# Tuning a nanobody against a Bacillales winged helix-turn-helix domain

The starting design was a 124-residue nanobody that rested its three binding loops (CDRs) against a largely helical face of a winged helix-turn-helix DNA-binding protein from Bacillales. Every structure and effect on binding described here was computed, not measured.

Target: MNDTLRITNVLNDDTRLSIYEYISKKHNGVNVQEIATQFNIHPNVARLHLSKLEDIGMVNSHIQKNKKGGRPFRI

Starting nanobody: DVQLVESGGGLVHPGGSLRLSCAASGRTSSVKTMGWFRQAPGKDREFVAAIILVVGFTYYADSVQGRFTISRDNDKNSVYLQMNSLKPEDTAVYYCAASKRVRVDLEPEDIDYWGRGTQVTVSS

Here is the predicted structure of the unmutated complex.
């Protein structure tokens, strides 16, 4: 598959780029609820943006058993 | 609405180095990709290097790969081109270029804003 076209399609969304930039400034990662609140969007919309960024390797998620607020996403 | 100002050009001997700078001002939040093109006398503008500002991905023309490095400072709305191992064939006017779209295969037609250019001359 041509990863270049896939990457540009994911990155050519103003909200999604702003979400990536926000995450890049956070030391401990962010969860779906924080993104939804920060960008005034539904959690399902935030999850879709994060999943698209994860699909091209721009963010990663890990399960943290001792944290509340859901799975954190980080660069 | 977006202005690009280049600096750092000059005259250098073969094998030398120069660092070009491009400062963006105005509605810079609309700019997604920045880069450099160059134009030698009697030739078309050709792509040199580009960077996707938010993610930092870089890409280069084959003729400069390994010798030139593009970088960014998003806090200063600036990009830089470090040019090492310069050759007479690198002699050209270098133009800063910006696109409002994320691009990985820039053509002159994709560019929304151009700088005025800075001369680079590589000569014995």
């Amino acid at each position: 598959m041509n990863d270049t076209l896939r990457i540009t399609n994911v990155l050519n969304d103003d909200t999604r780029l702003s979400i990536y930039e926000y995450i890049s400034k956070k030391h401990n990662g962010v969860n779906v609820q924080e993104i939804a609140t920060q960008f005034n969007i539904h959690p399902n919309v935030a999850r879709l943006h994060l999943s698209k960024l994860e699909d091209i390797g721009m963010v990663n998620s890990h399960i943290q058993k001792n944290k509340k607020g859901g799975r954190p996403f980080r660069i | 609405d977006v202005q690009l100002v280049e600096s750092g050009g000059g005259l250098v001997h073969p094998g030398g180095s120069l660092r070009l700078s491009c400062a963006a001002s105005g509605r810079t939040s609309s700019v997604k990709t920045m880069g450099w093109f160059r134009q030698a006398p009697g030739k078309d503008r050709e792509f040199v290097a580009a960077i996707i500002l938010v993610v930092g991905f870089t890409y280069y023309a084959d003729s400069v790969q390994g010798r030139f490095t593009i970088s960014r400072d998003n806090d200063k709305n600036s990009v830089y081109l470090q040019m090492n191992s310069l050759k007479p064939e690198d002699t050209a006017v270098y133009y800063c270029a910006a696109s409002k779209r994320v691009r990985v295969d820039l053509e002159p037609e994709d560019i929304d804003y151009w700088g005025r250019g800075t001369q680079v001359t590589v000569s014995s």

Residues are numbered sequentially along each chain, with no antibody scheme. In CDR1, K32 formed a salt bridge with target D14 and leaned on L17. In CDR2, V54 met target L17, Y20 and E21, V55 met L11, Y20 and M58, and F57 covered I7 and M58. In CDR3, R101 touched target N12, V102 lay against T8, L11 and N12, and V104 against T4 and T8.

A script chose the substitutions, all in the nanobody, and applied each set to the incumbent, the best design so far.

## Trial 1

F57→Y added a hydroxyl to the ring covering target I7 and M58, while D105→P changed a CDR3 residue without lasting target contact. The pair ranked worse than the starting design. No reliable pose emerged, leaving the cause open.

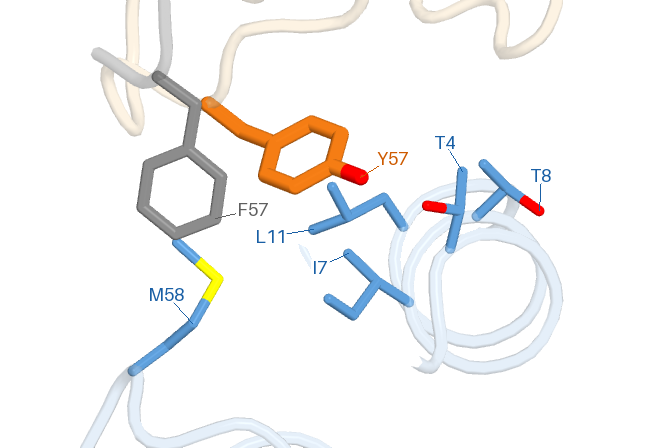
F57→Y near target T4, I7 and M58, with the old side chain gray, the new one orange and target residues blue. Throughout, dashed lines are the polar contacts of just the one model drawn; the discussion ignores those that don't recur across predictions.

## Trial 2

K32→A removed the charge paired with target D14, V55→I enlarged a residue touching L11, Y20 and M58, and V102→A trimmed one touching T8, L11 and N12. The calculation disfavored the set. Its placement was uncertain, though shortening two contacting side chains may have cost packing.

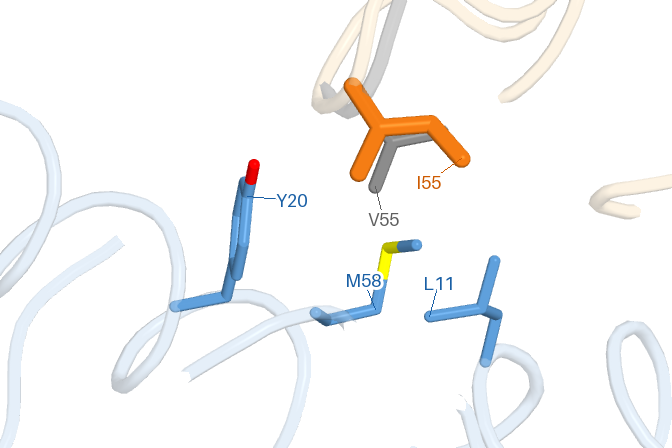
V55→I near target L11, Y20 and M58, with the variant overlaid on the earlier pose.

## Trial 3

K32→R kept the positive charge facing target D14, I52→V shortened a CDR2 residue lacking steady contact, and V104→Y put a ring where valine met T4 and T8. Together they were predicted to be damaging, with no dependable pose to show why.

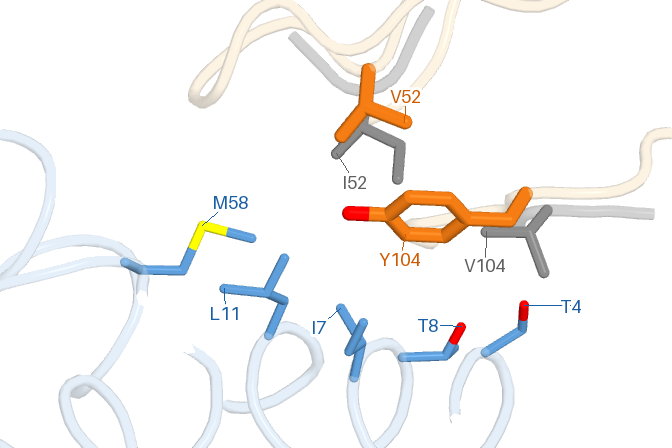
V104→Y and I52→V near target T4, T8 and L11.

## Trial 4

F57→Y, beside target I7 and M58, joined V104→Y, beside T4 and T8, and D112→N, away from the interface. This variant was predicted to bind more weakly. It could not be placed with confidence.

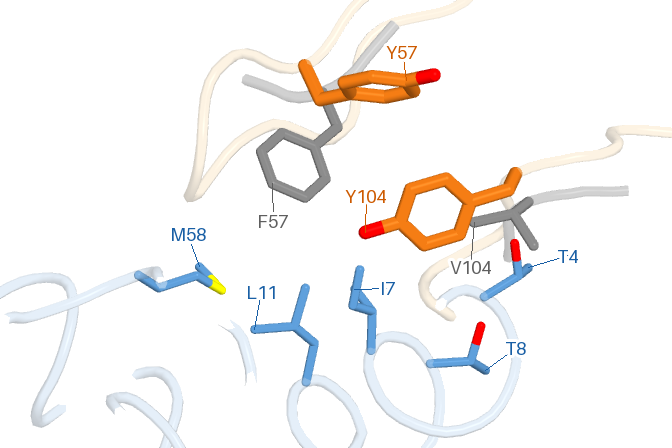
V104→Y and F57→Y near target T4, I7, T8 and M58.

## Trial 5

F57→S removed the ring from target I7 and M58, R101→H altered a contact with N12, and V104→I added bulk at T4 and T8. The result ranked worse. Its pose was unresolved, but serine would plausibly leave that nonpolar patch uncovered.

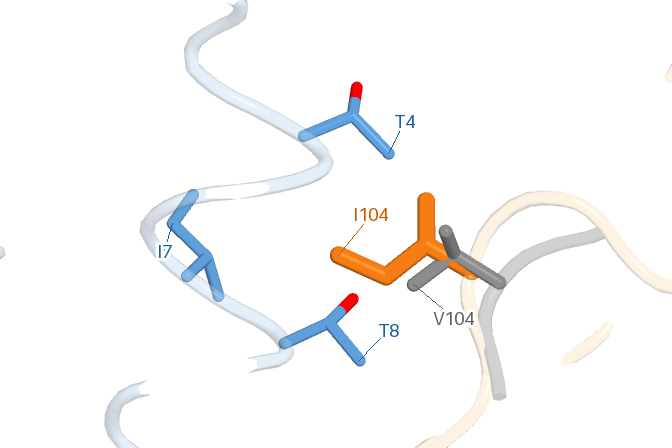
V104→I near target T4, I7 and T8.

## Trial 6

R103→L, D105→P and E107→K changed charged CDR3 residues, none in steady contact with the target. They were predicted to destabilize the complex. No clear binding mode remained, and the contacts offered no explanation.

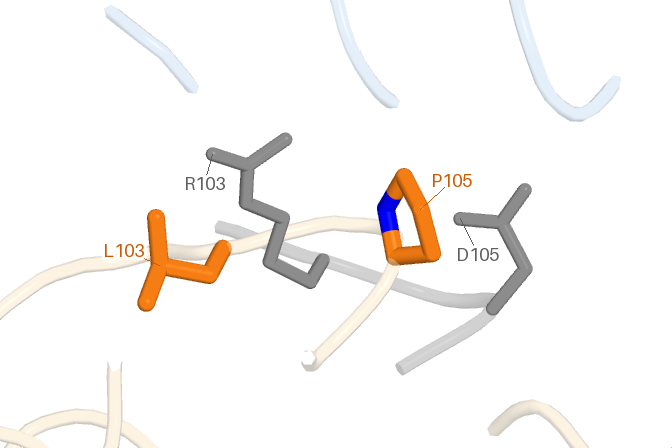
R103→L and D105→P, with no target residue close enough to draw.

## Trial 7

F57→M placed a flexible chain at target I7 and M58, R101→H changed a neighbor of N12, and V102→W put a large ring at T8, L11 and N12. The combination was disfavored by the calculation. Tryptophan may have been too bulky, although there was no trustworthy pose to check.

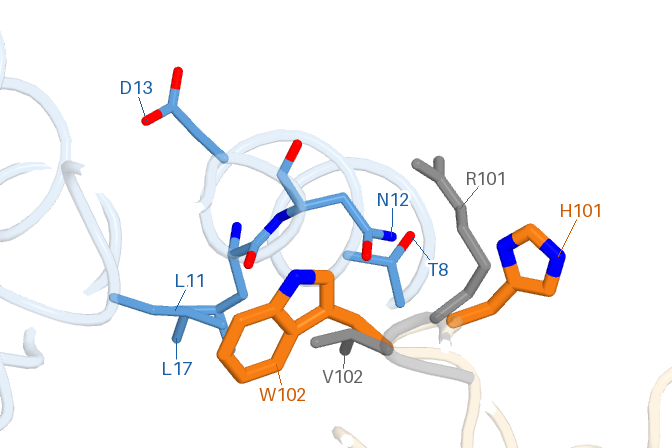
V102→W and R101→H near target T8, L11 and N12, with the variant overlaid on the earlier pose.

## Trial 8

R101→E reversed a charge beside target N12, and V102→Y enlarged the residue against T8, L11 and N12. Weaker binding was predicted, without a settled pose. Crowding at 102 was again possible, but the charge reversal could equally have mattered.

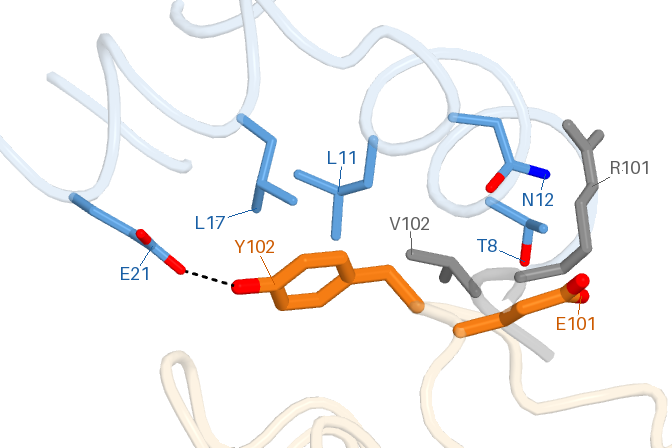
V102→Y and R101→E near target T8, L11 and N12.

## Trial 9

Three valines grew: V55→I at target L11, Y20 and M58, V102→I at T8, L11 and N12, and V104→Y at T4 and T8. The variant ranked worse, so the starting design remained the incumbent. The modelled complex was too uncertain to interpret.

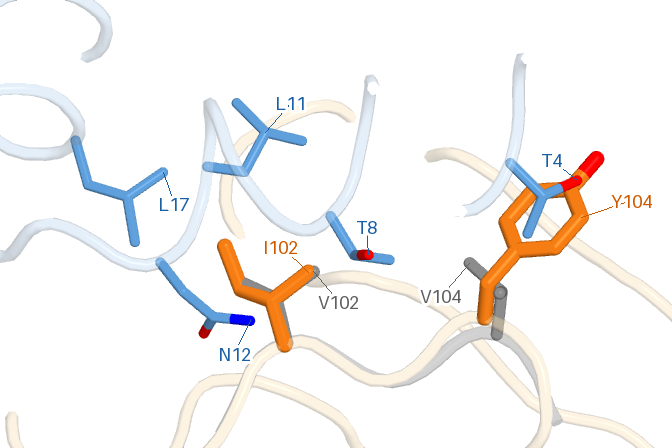
V102→I and V104→Y near target T4, T8, L11 and N12, with the variant overlaid on the earlier pose.

## Trial 10

F57→Y, at target I7 and M58, came with V31→T in CDR1 and K100→R in CDR3, both at positions without steady contact. The set was predicted to be advantageous and became the incumbent.

Y57 kept the ring's contacts and gained a hydrogen bond to target T4, while T31 and R100 stayed off the interface. R101 left target N12, and V104 loosened from T4 and T8. Tyrosine seems suited to a nonpolar patch with a polar rim, but it also appeared in trials 1 and 4, so it cannot take sole credit.

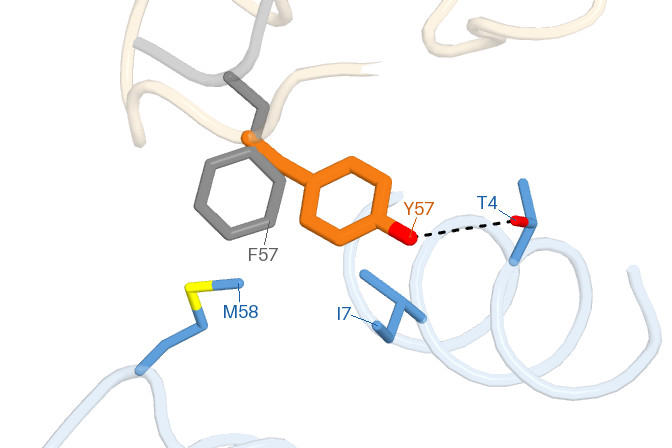
F57→Y near target T4, I7 and M58.

## Trial 11

I52→V and V104→Y changed residues that now only grazed the target, the first at T8 and L11, the second at T4 and T8. The pair ranked far worse than the new incumbent. No credible pose was available to explain the drop.

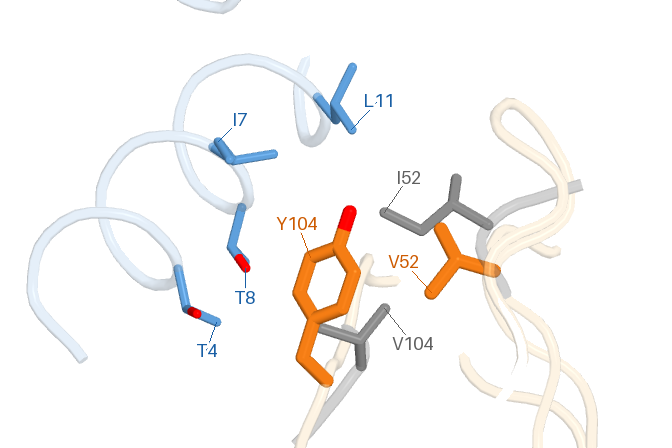
V104→Y and I52→V near target T4, T8 and L11.

## Trial 12

V104→Y, at the light contact with target T4 and T8, was paired with D112→N, off the interface. The calculation strongly disfavored them and found no firm placement.

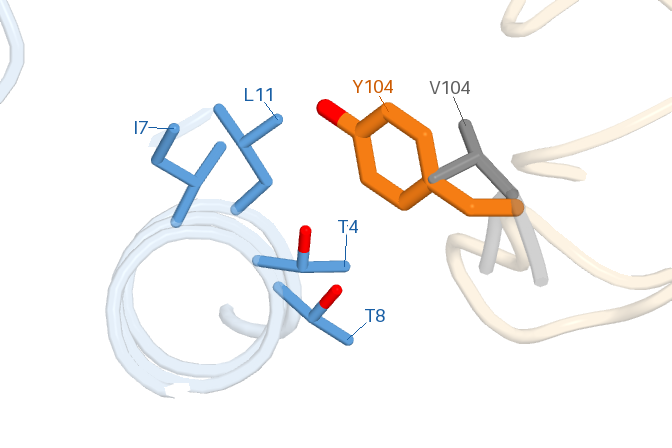
V104→Y near target T4, I7, T8 and L11.

## Trial 13

K32→R changed a lysine that now just brushed target L17, and V104→Y again enlarged the valine near T4 and T8. Much weaker binding was predicted, and the pose was unreliable. Tyrosine at 104 was the common thread in this and the previous two trials, suggesting that this incumbent accommodated it poorly.

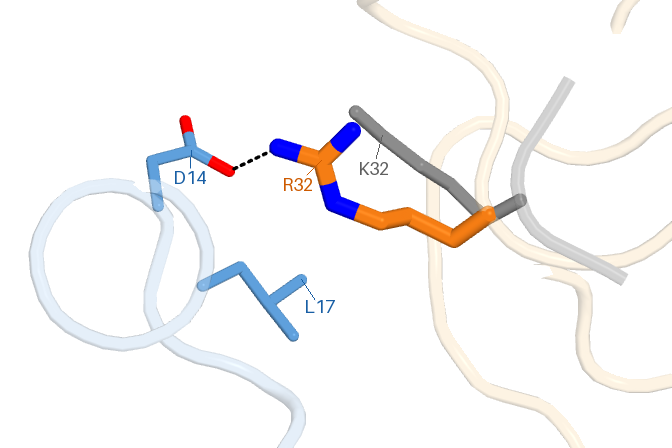
K32→R near target D14 and L17.

## Trial 14

I52→V shortened the residue grazing target T8 and L11, while V102→I lengthened the one against L11 and N12. The pair was predicted to be tolerated, ranking about level, and was not carried forward.

V52 still brushed target L11, and I102 kept valine's partners while making a backbone hydrogen bond to N12. Elsewhere, V55 traded target L11 for L17, Y57 reached L11 but lost its hydrogen bond to T4, Y59 met T4, and V54 left Y20. Gains and losses may have cancelled.

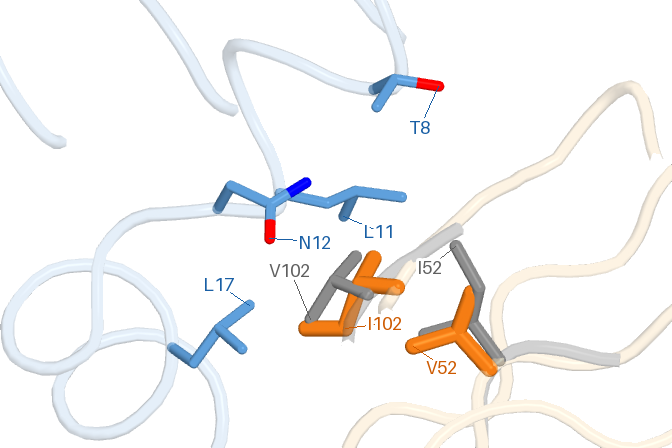
V102→I and I52→V near target T8, L11 and N12.

## Trial 15

I52→F added a ring near target T8 and L11, V54→T put a hydroxyl against L17, Y20 and E21, and R103→K changed a faint contact with T8. They were predicted to destabilize the complex severely. Crowding or a buried polar group could be responsible, but no convincing pose distinguished them.

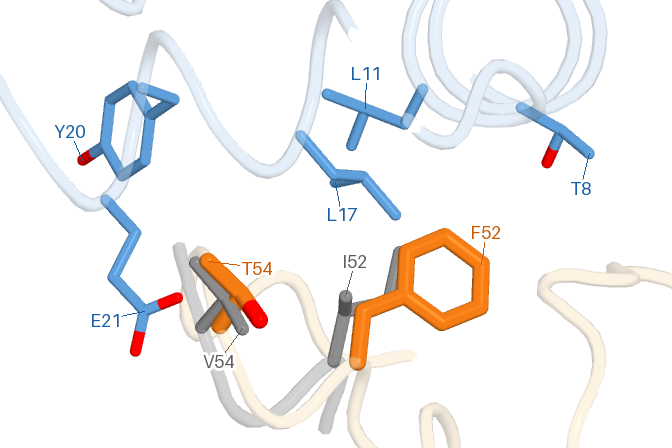
V54→T and I52→F near target L11, L17, Y20 and E21.

## Trial 16

S99→L changed a CDR3 residue without steady contact, and V104→Y replaced the valine skimming target T4 and T8. This pair was predicted to bind more tightly and became the incumbent.

Y104 lay against target T4, L5 and T8. I52 settled onto target L11 and Y59 onto T4, while V54 lost L17. L99 had no lasting target contact, yet every earlier variant with Y104 had ranked worse. Leucine may have shaped the loop so that the ring could lie along the helix, though it was never tested alone.

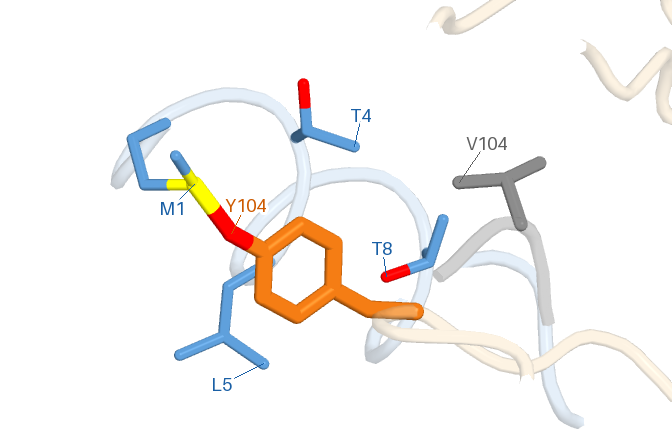
V104→Y near target M1, T4, L5 and T8, with the old binder overlaid on the new pose.

## Trial 17

D105→P and E107→K replaced two acidic CDR3 residues, neither in steady contact with the target. The calculation favored the pair, and both were kept.

Neither new residue engaged the target, but V54 regained L17. Proline may have stiffened the loop beside Y104, or the charge shift may have helped. Both substitutions appeared in trial 6, on another background and alongside R103→L, so any benefit seems to depend on context.

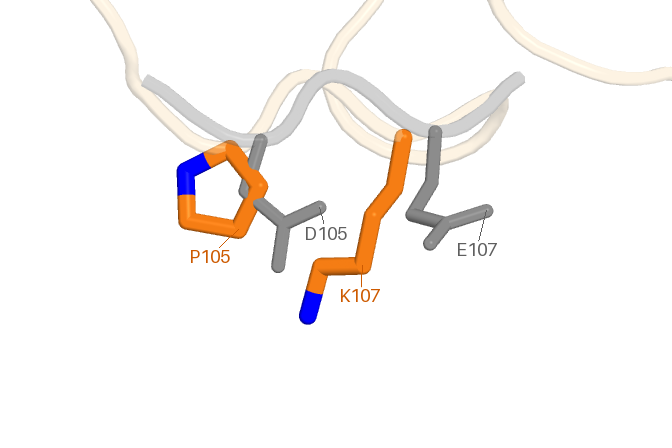
D105→P and E107→K, with no target residue close enough to draw.

## The final design and what the target wants

The best design came from trial 17. It carried V31→T, F57→Y, S99→L, K100→R, V104→Y, D105→P and E107→K, ranked far better than the start, and had a confidently predicted interface.

Final nanobody: DVQLVESGGGLVHPGGSLRLSCAASGRTSSTKTMGWFRQAPGKDREFVAAIILVVGYTYYADSVQGRFTISRDNDKNSVYLQMNSLKPEDTAVYYCAALRRVRYPLKPEDIDYWGRGTQVTVSS

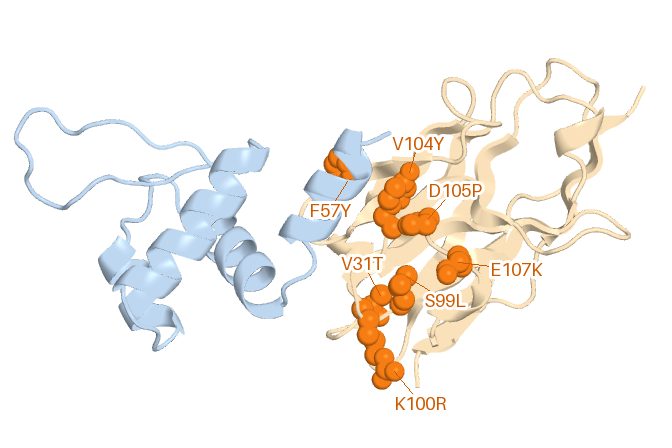
The final complex, with the target pale blue, the nanobody pale orange and side chains that differ from the start as orange spheres.

The predictions favored tyrosines along the target helix bearing T4 and T8. Nanobody Y57 covered target T4, I7, T8 and M58 and hydrogen-bonded to T4, Y59 adjoined T4 and T8, and Y104 reached T4, L5 and T8. The last was favored only alongside L99, and that loop ranked better still with P105 and K107.

Elsewhere, the calculation favored keeping compact aliphatic side chains: I52 on target L11, V54 on L17 and E21, V55 on L11, Y20 and M58, and V102 on T8, L11 and N12. K32 still touched target L17, but its salt bridge was absent from the final model.

Disfavored sets included those that removed the ring at 57, put alanine or an aromatic at 102, or combined a ring at 52 with a polar residue at 54. None of these was tested alone, so they are tentative things to avoid. Overall, the predictions favored modest nonpolar residues around target L11 and L17, with tyrosines near T4 and a CDR3 able to present its ring.